The target is the copper homeostasis protein CutC homolog from Secundilactobacillus.

Target sequence: MIKMPLIENATQLPELVGQAGLRHLLITDNLTNGGTTVSKGVMAESIRYAHENGASLDFVIRPRIGQAQYTDTELKIMEADILEAQQLGADGVVMSALGPDNTLDTDGLNNLIAAAGGMTLSFNHDLDTLTETDQTAALDWLAAAGFDRVLTTNFDHLSDRIKLAQDKGLSLVPISSSTSATETLVASAALNYVIEIQK

Starting nanobody, numbered sequentially along the chain: QVQLQESGGGLVQAGGSLRLSCAASAAIFRFDAVGWYRQAPGKERAAAAAAFRDGTGGAADSVKGRFTISRDNAKNTVYLQMNSLKPEDTAVYYCAAINVLDPDDEYWGQGTQVTVSS

A model of the two together, with the target as the first chain:
């Protein structure tokens, strides 16, 4: 099981990588509001620092706060941001795109996936807004499309949902907000990963 | 605001069993998880066992197969069954109720001492 800190910007990166020895981190801006894409400067400098210290970075790609139903312009912004992350050497991206019926925007996602190249693909917790039936269908699509992880802030039936995702070749990754919450999740379920929000 | 009270600790011989209880002043189903944590002298507090709202859960590797968490939502009570106790299990045991996404919505009991003699 790997603990992955989710941090705002690069402020805590030297502390977490250099002193605490953490080797896989996620970076976002506006963390308290749900997380948006960081600037190109943050991507470039944080990737350089992390790779020099043997750590990998995933970046949250989200053009604005709110629901994951995006306009064509917003999808193009996300595509450009993913391509920038890929060109700078990011290890992965976290993304979501939903259609108007609260299903996956598969056309939008295919364009975003193409921009990601070989980076690790994580689907953000926006999947939690779907019904259980629609989530199961979405997991099939995400696995076939090459996603590695699906993030969640819903802890109901977590162990069964972890097993369901694992049977499809995905890792379901809960997000926690404290060390004690992380320890609780790890003791409660067989996790490959856990994301811990750093304050 | 939420009070948790542990009971059932004490002195026990190695190989023995104890059952800890944690009574809550509020409905425990409002929390994402409830759990038992322990702190041995000179060590950091660590999770021993935890259960989600739906009753599923587990135990840390160090106590897996020996410790079992259970909950009774009707009684607002969480239990820890500790079997095959070892001197290394000597610690203060704390009950906690946790909302995973809200660090300000975590509540802890005052702890109960468990001492395992050789």

All structures and binding outcomes here are computational predictions, and none was measured in an experiment.

The first variant, Gly58→Tyr/Val100→Ile, was predicted to be very harmful. In CDR3, Ile100 kept the valine's packing on the target's Phe155, Ser176, Ala181 and Leu185, and its backbone hydrogen bonds with Ser177. In CDR2, Tyr58 pressed against target Ser159 and Ser188, where glycine had made little contact, and nearby the binder's Ala50, Phe52 and Ala59 lost interactions. The ring may have displaced CDR2, although neither edit was tested alone.

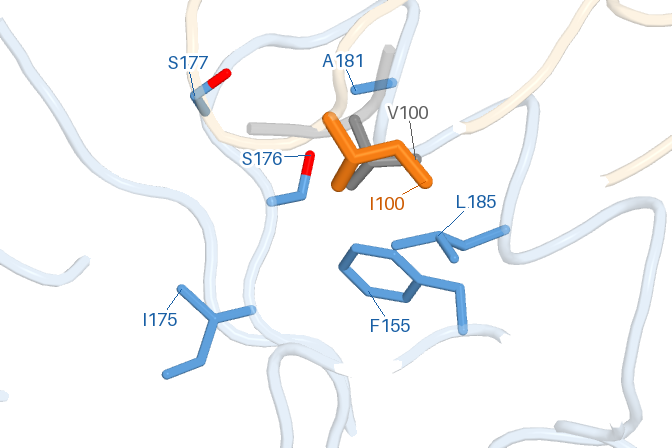
Val100→Ile near target Phe155, Ser177 and Leu185, with the old side chain in gray, the new one in orange and target residues in blue. Each close-up shows one of several predicted models, with close polar atoms joined by dashes; only those that persist from model to model count as bonds in the text.

Gly57→Asp/Glu106→Gly was expected to give a much weaker binder than the starting design. Gly57 had only grazed target Ser188, whereas Glu106 in CDR3 had hydrogen-bonded to target Ser178 and Ser180. The variant had no reliable binding pose. Losing a carboxylate that accepted bonds from serine hydroxyls was a plausible cause, but the added aspartate could also have contributed.

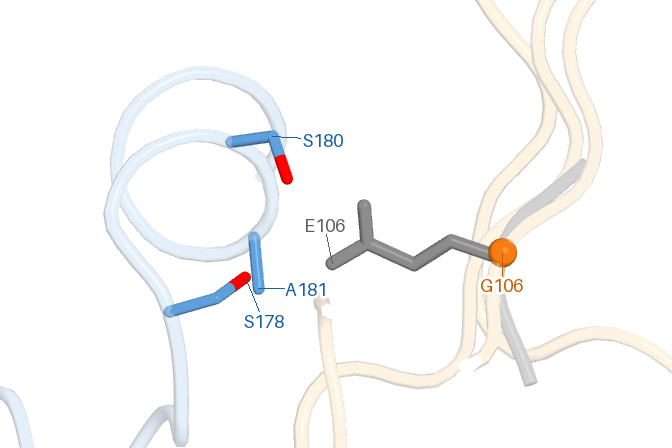
Glu106→Gly laid onto the earlier design's pose, beside target Ser178 and Ser180.

The prediction for Ala50→Thr/Glu106→His was also strongly harmful, and the complex could not be modelled with confidence. Ala50 in CDR2 had rested against target Thr184, where a branched side chain might not fit. Histidine can form hydrogen bonds but lacks the charge and shape with which glutamate had engaged the target serines. Either edit could have been responsible.

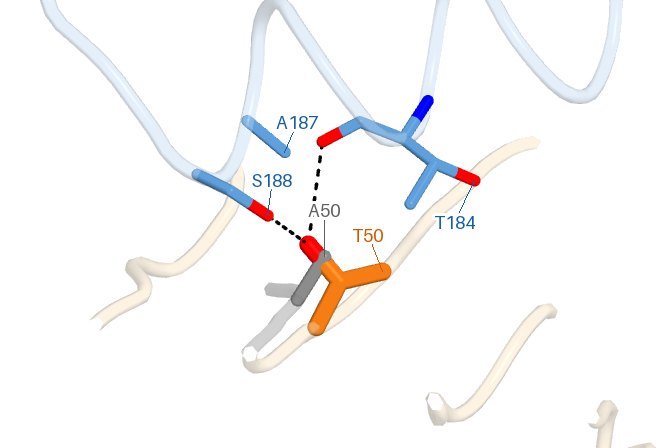
Ala50→Thr beside target Thr184, Ala187 and Ser188.

Phe52→Lys was expected to weaken binding greatly. This CDR2 ring had lain against target Leu158, Leu185 and Ser188, a largely nonpolar patch. No dependable pose emerged with lysine, probably because burying a charge among leucines costs hydration and offers nothing in return.

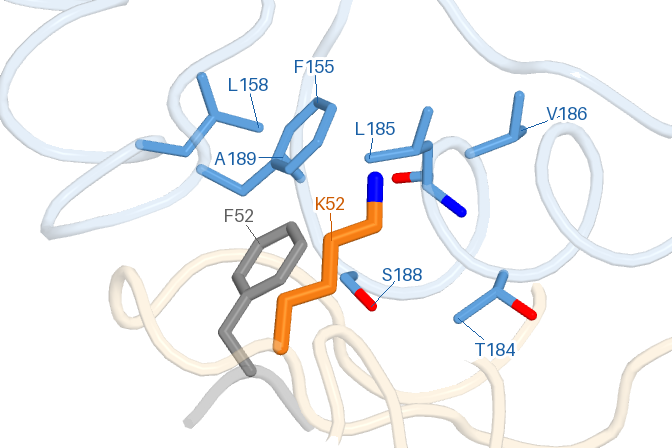
Phe52→Lys laid onto the earlier design's pose, among target Leu158, Leu185 and Ser188.

Next door, Ala51→Gln was predicted to be very harmful. Both side chains made only marginal contact with target Ser188, yet binder Asp54 lost a hydrogen bond to His157, and binder Ala59 lost its backbone bond to Ala187. The longer side chain may have acted indirectly, by changing how CDR2 sat.

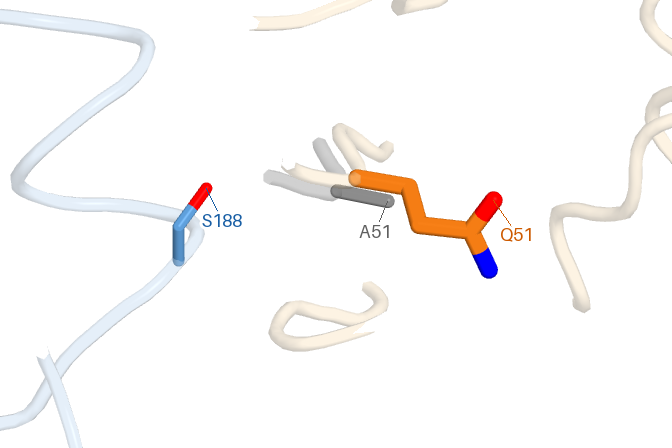
Ala51→Gln near target Ser188.

With Arg53→Lys/Asp54→His, the nanobody was expected to be a far weaker binder. These CDR2 residues had gripped a target loop, Arg53 through a salt bridge to Asp156, and Asp54 through hydrogen bonds to the backbone and side chain of His157. The variant's placement was uncertain. Lysine kept the charge but not arginine's flat bonding group, and histidine removed a carboxylate, so either could have loosened the grip.

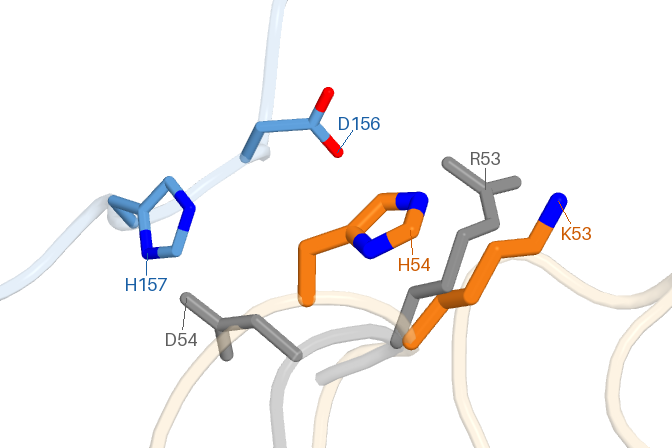
Arg53→Lys/Asp54→His beside target Asp156 and His157.

In CDR3, Ile98→Phe/Leu101→Thr was predicted to do great harm, and it yielded no trustworthy pose. Ile98 had fitted against target Ser180 and Ala181, while Leu101 had covered Thr153, Phe155 and Ile175. The ring may have been too bulky for the first site, or threonine too short and polar for the second.

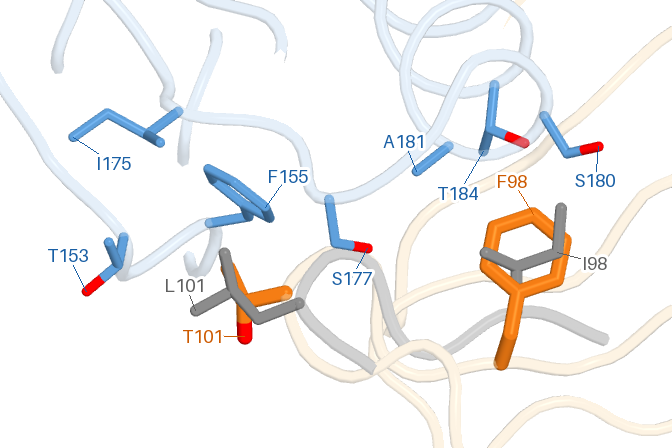
Ile98→Phe/Leu101→Thr near target Phe155, Ile175, Ser180 and Ala181.

Ile98→Asn alone was likewise expected to give a much weaker binder, again without a credible pose. Asparagine is not much smaller than isoleucine but is polar, which suggested that the target surface at Ser180 and Ala181 needed a hydrophobic cover.

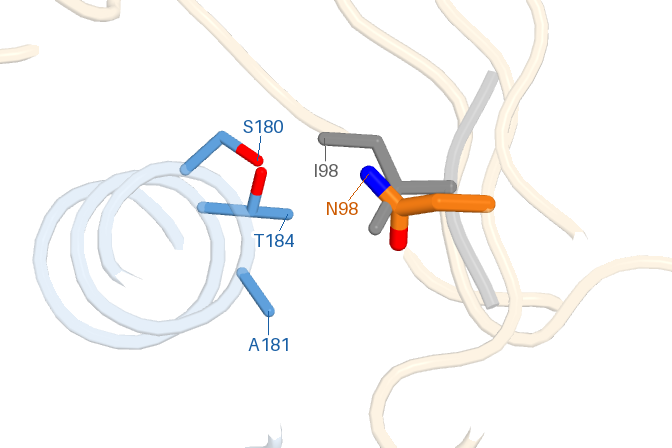
Ile98→Asn beside target Ser180, Ala181 and Thr184.

Phe52→Leu was predicted to be helpful, and this variant became the best design so far. Leucine still packed on target Leu158 and Ser188 but no longer reached Leu185, and binder Asp54 gave up its bond to the His157 side chain. These losses did not explain the gain. Taken with the lysine variant, the result suggested that the site preferred a compact nonpolar residue.

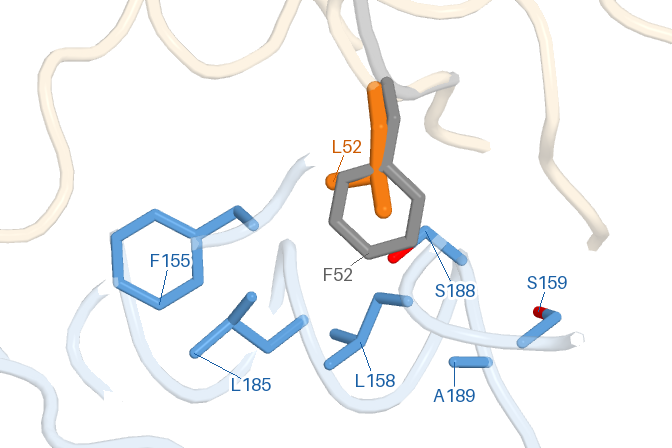
Phe52→Leu among target Leu158, Leu185 and Ser188.

Added to the Leu52 design, Ala33→Leu was predicted to be very harmful. Alanine in CDR1 had scarcely reached target Thr184, whereas leucine packed on both Thr184 and Leu185, and binder Ala50 gained contact with Ala187 and Ser188. More contact therefore did not ensure a better prediction. Binder Val100 already lay against Leu185, so crowding was one possibility.

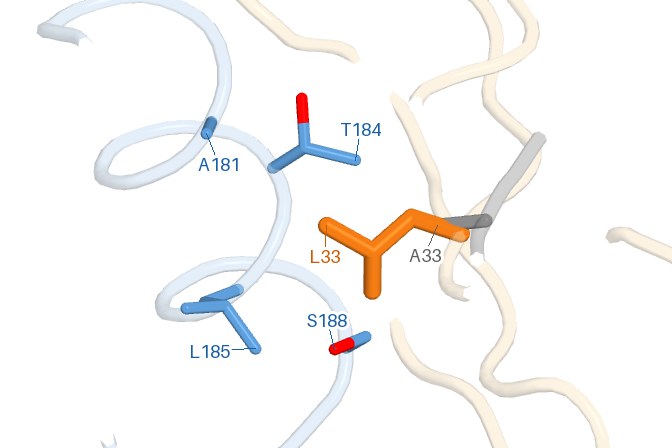
Ala33→Leu beside target Ala181, Thr184 and Leu185.

Gly58→Asn was expected to make a weaker binder than the best design so far. Asparagine packed on target Ser188, which glycine had only brushed, but the salt bridge from binder Arg53 to Asp156 disappeared. As with tyrosine earlier, a side chain here coincided with losses elsewhere in CDR2, suggesting that the loop relied on glycine's small size or flexibility.

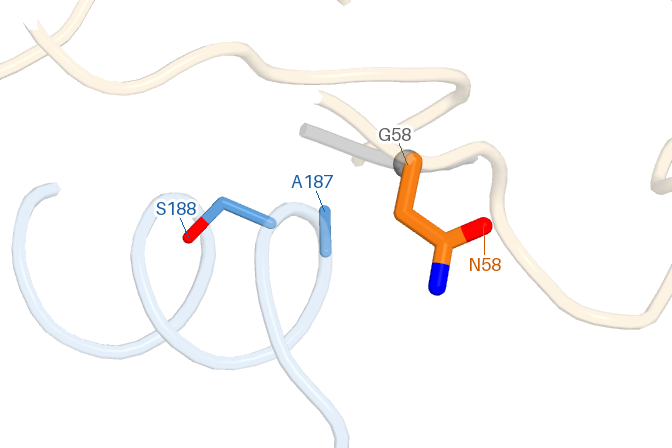
Gly58→Asn beside target Ala187 and Ser188.

Ala33→Leu/Val100→Asn was predicted to be helpful, and both edits were carried forward with Leu52. Asn100 still packed on target Phe155 and Ser176, and it hydrogen-bonded to the backbones of Ile175 and Ser177 and to the Ser177 side chain. It no longer covered Ala181 or Leu185, while Leu33 now packed on both, as well as on Phe155 and Thr184. Framework Tyr37 gained contacts with target Glu183 and Thr184, although binder Asp32 and Leu101 lost packing.

Since Leu33 had fared badly beside Val100, the asparagine changed the outcome. It probably made room for the leucine while using its amide to pair with the target backbone. Asn100 without Leu33 was not tested.

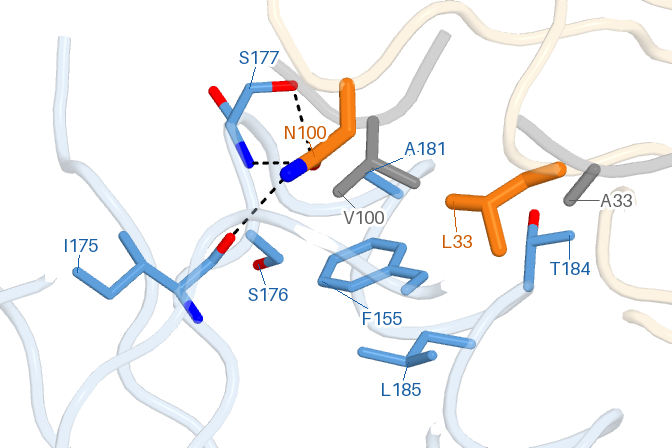
Ala33→Leu/Val100→Asn among target Phe155, Ile175, Ser177, Ala181 and Leu185.

Against this new best design, Ile98→Val/Asn100→Val was expected to be a far weaker binder, and its pose could not be established. Val98 shortened the side chain covering target Ser180 and Ala181. Val100 removed the hydrogen-bonding amide and recreated the unfavorable pairing with Leu33, so the cost of Val98 itself remained unknown.

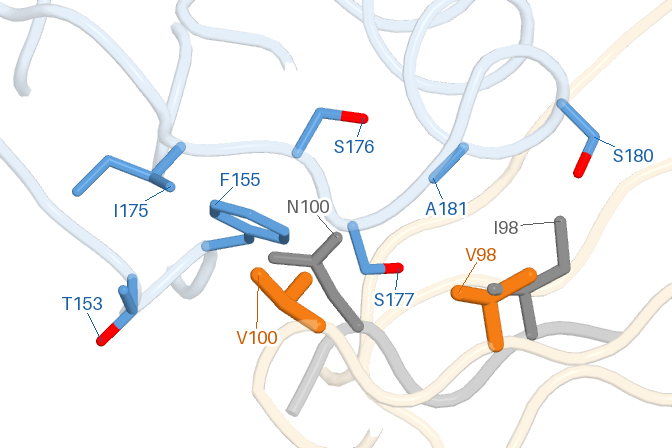
Ile98→Val/Asn100→Val near target Ile175, Ser177, Ser180 and Ala181.

Asn100→Lys was predicted to be severely harmful and also left no convincing pose. Polarity alone was evidently not enough. A short amide can both donate and accept hydrogen bonds along target Ile175 and Ser177, whereas lysine's long, charged side chain can only donate and probably fitted poorly beside Phe155.

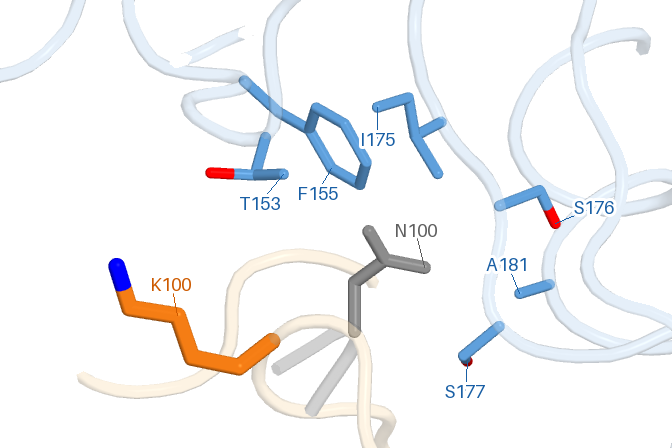
Asn100→Lys near target Phe155, Ile175 and Ser177.

Gly57→Arg was expected to give a stronger binder, and it joined the best design so far. Like glycine, the arginine in CDR2 hardly met target Ser188, and it formed no salt bridge with the target. The only gain was distant, as binder Leu101 regained its packing on Thr153, so the contacts offered no clear explanation.

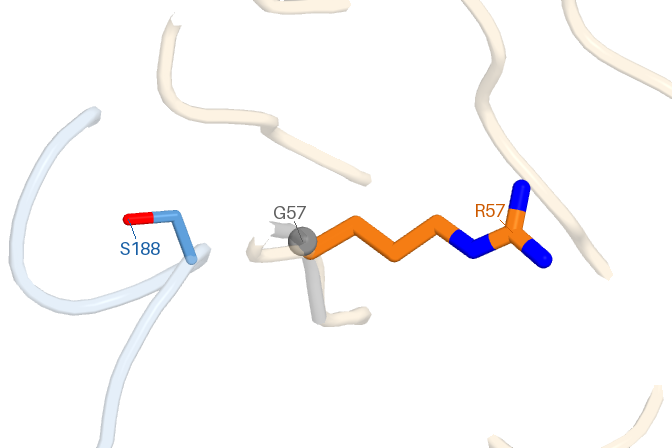
Gly57→Arg near target Ser188.

For Thr56→Phe, the predicted effect was very harmful. Threonine in CDR2 had skirted target Ser159, Ser188 and Ala189, and the ring packed against all of them. Meanwhile, framework Ala47 lost a backbone hydrogen bond to target Glu183. A bulky ring on this rather polar edge may have tilted the nanobody.

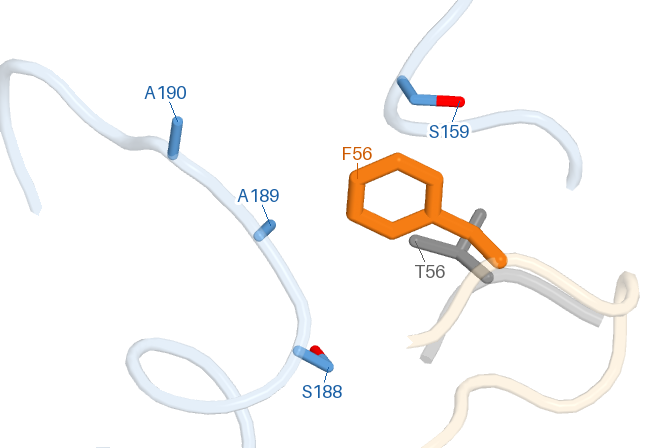
Thr56→Phe beside target Ser159, Ser188 and Ala189.

The best design overall carried Ala33→Leu/Phe52→Leu/Gly57→Arg/Val100→Asn. It had a confidently modelled interface and was expected to be a much stronger binder than the starting nanobody.

Final sequence: QVQLQESGGGLVQAGGSLRLSCAASAAIFRFDLVGWYRQAPGKERAAAAAALRDGTRGAADSVKGRFTISRDNAKNTVYLQMNSLKPEDTAVYYCAAINNLDPDDEYWGQGTQVTVSS

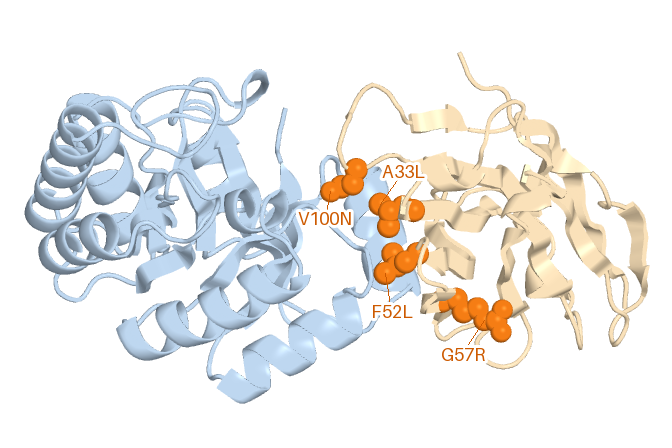
The final complex, with the target in pale blue, the binder in pale orange and the side chains that differ from the start as orange spheres.

The predictions favored covering the target helix from Ser180 to Ser188 with small or medium aliphatic side chains: binder Leu33, Ala50, Leu52 and Ile98, supported by framework Tyr37 and Ala47. Leu33 was favored only together with Asn100, whose short amide bonded to target Ile175 and Ser177. Around this core, the best design kept Arg53 opposite target Asp156, Asp54 at the His157 backbone, Leu101 on Thr153, and Glu106 at Ser178 and Ser180, although these binder positions were only ever changed in paired edits. Arg57 was favored for reasons that remained unclear.

The predictions argued against lysine at binder positions 52 and 100, a polar residue at 98, valine at 100 beside Leu33, and added bulk at 51, 56 or 58. Overall, they favored a snug nonpolar core bordered by well-matched hydrogen bonds over simply adding contact.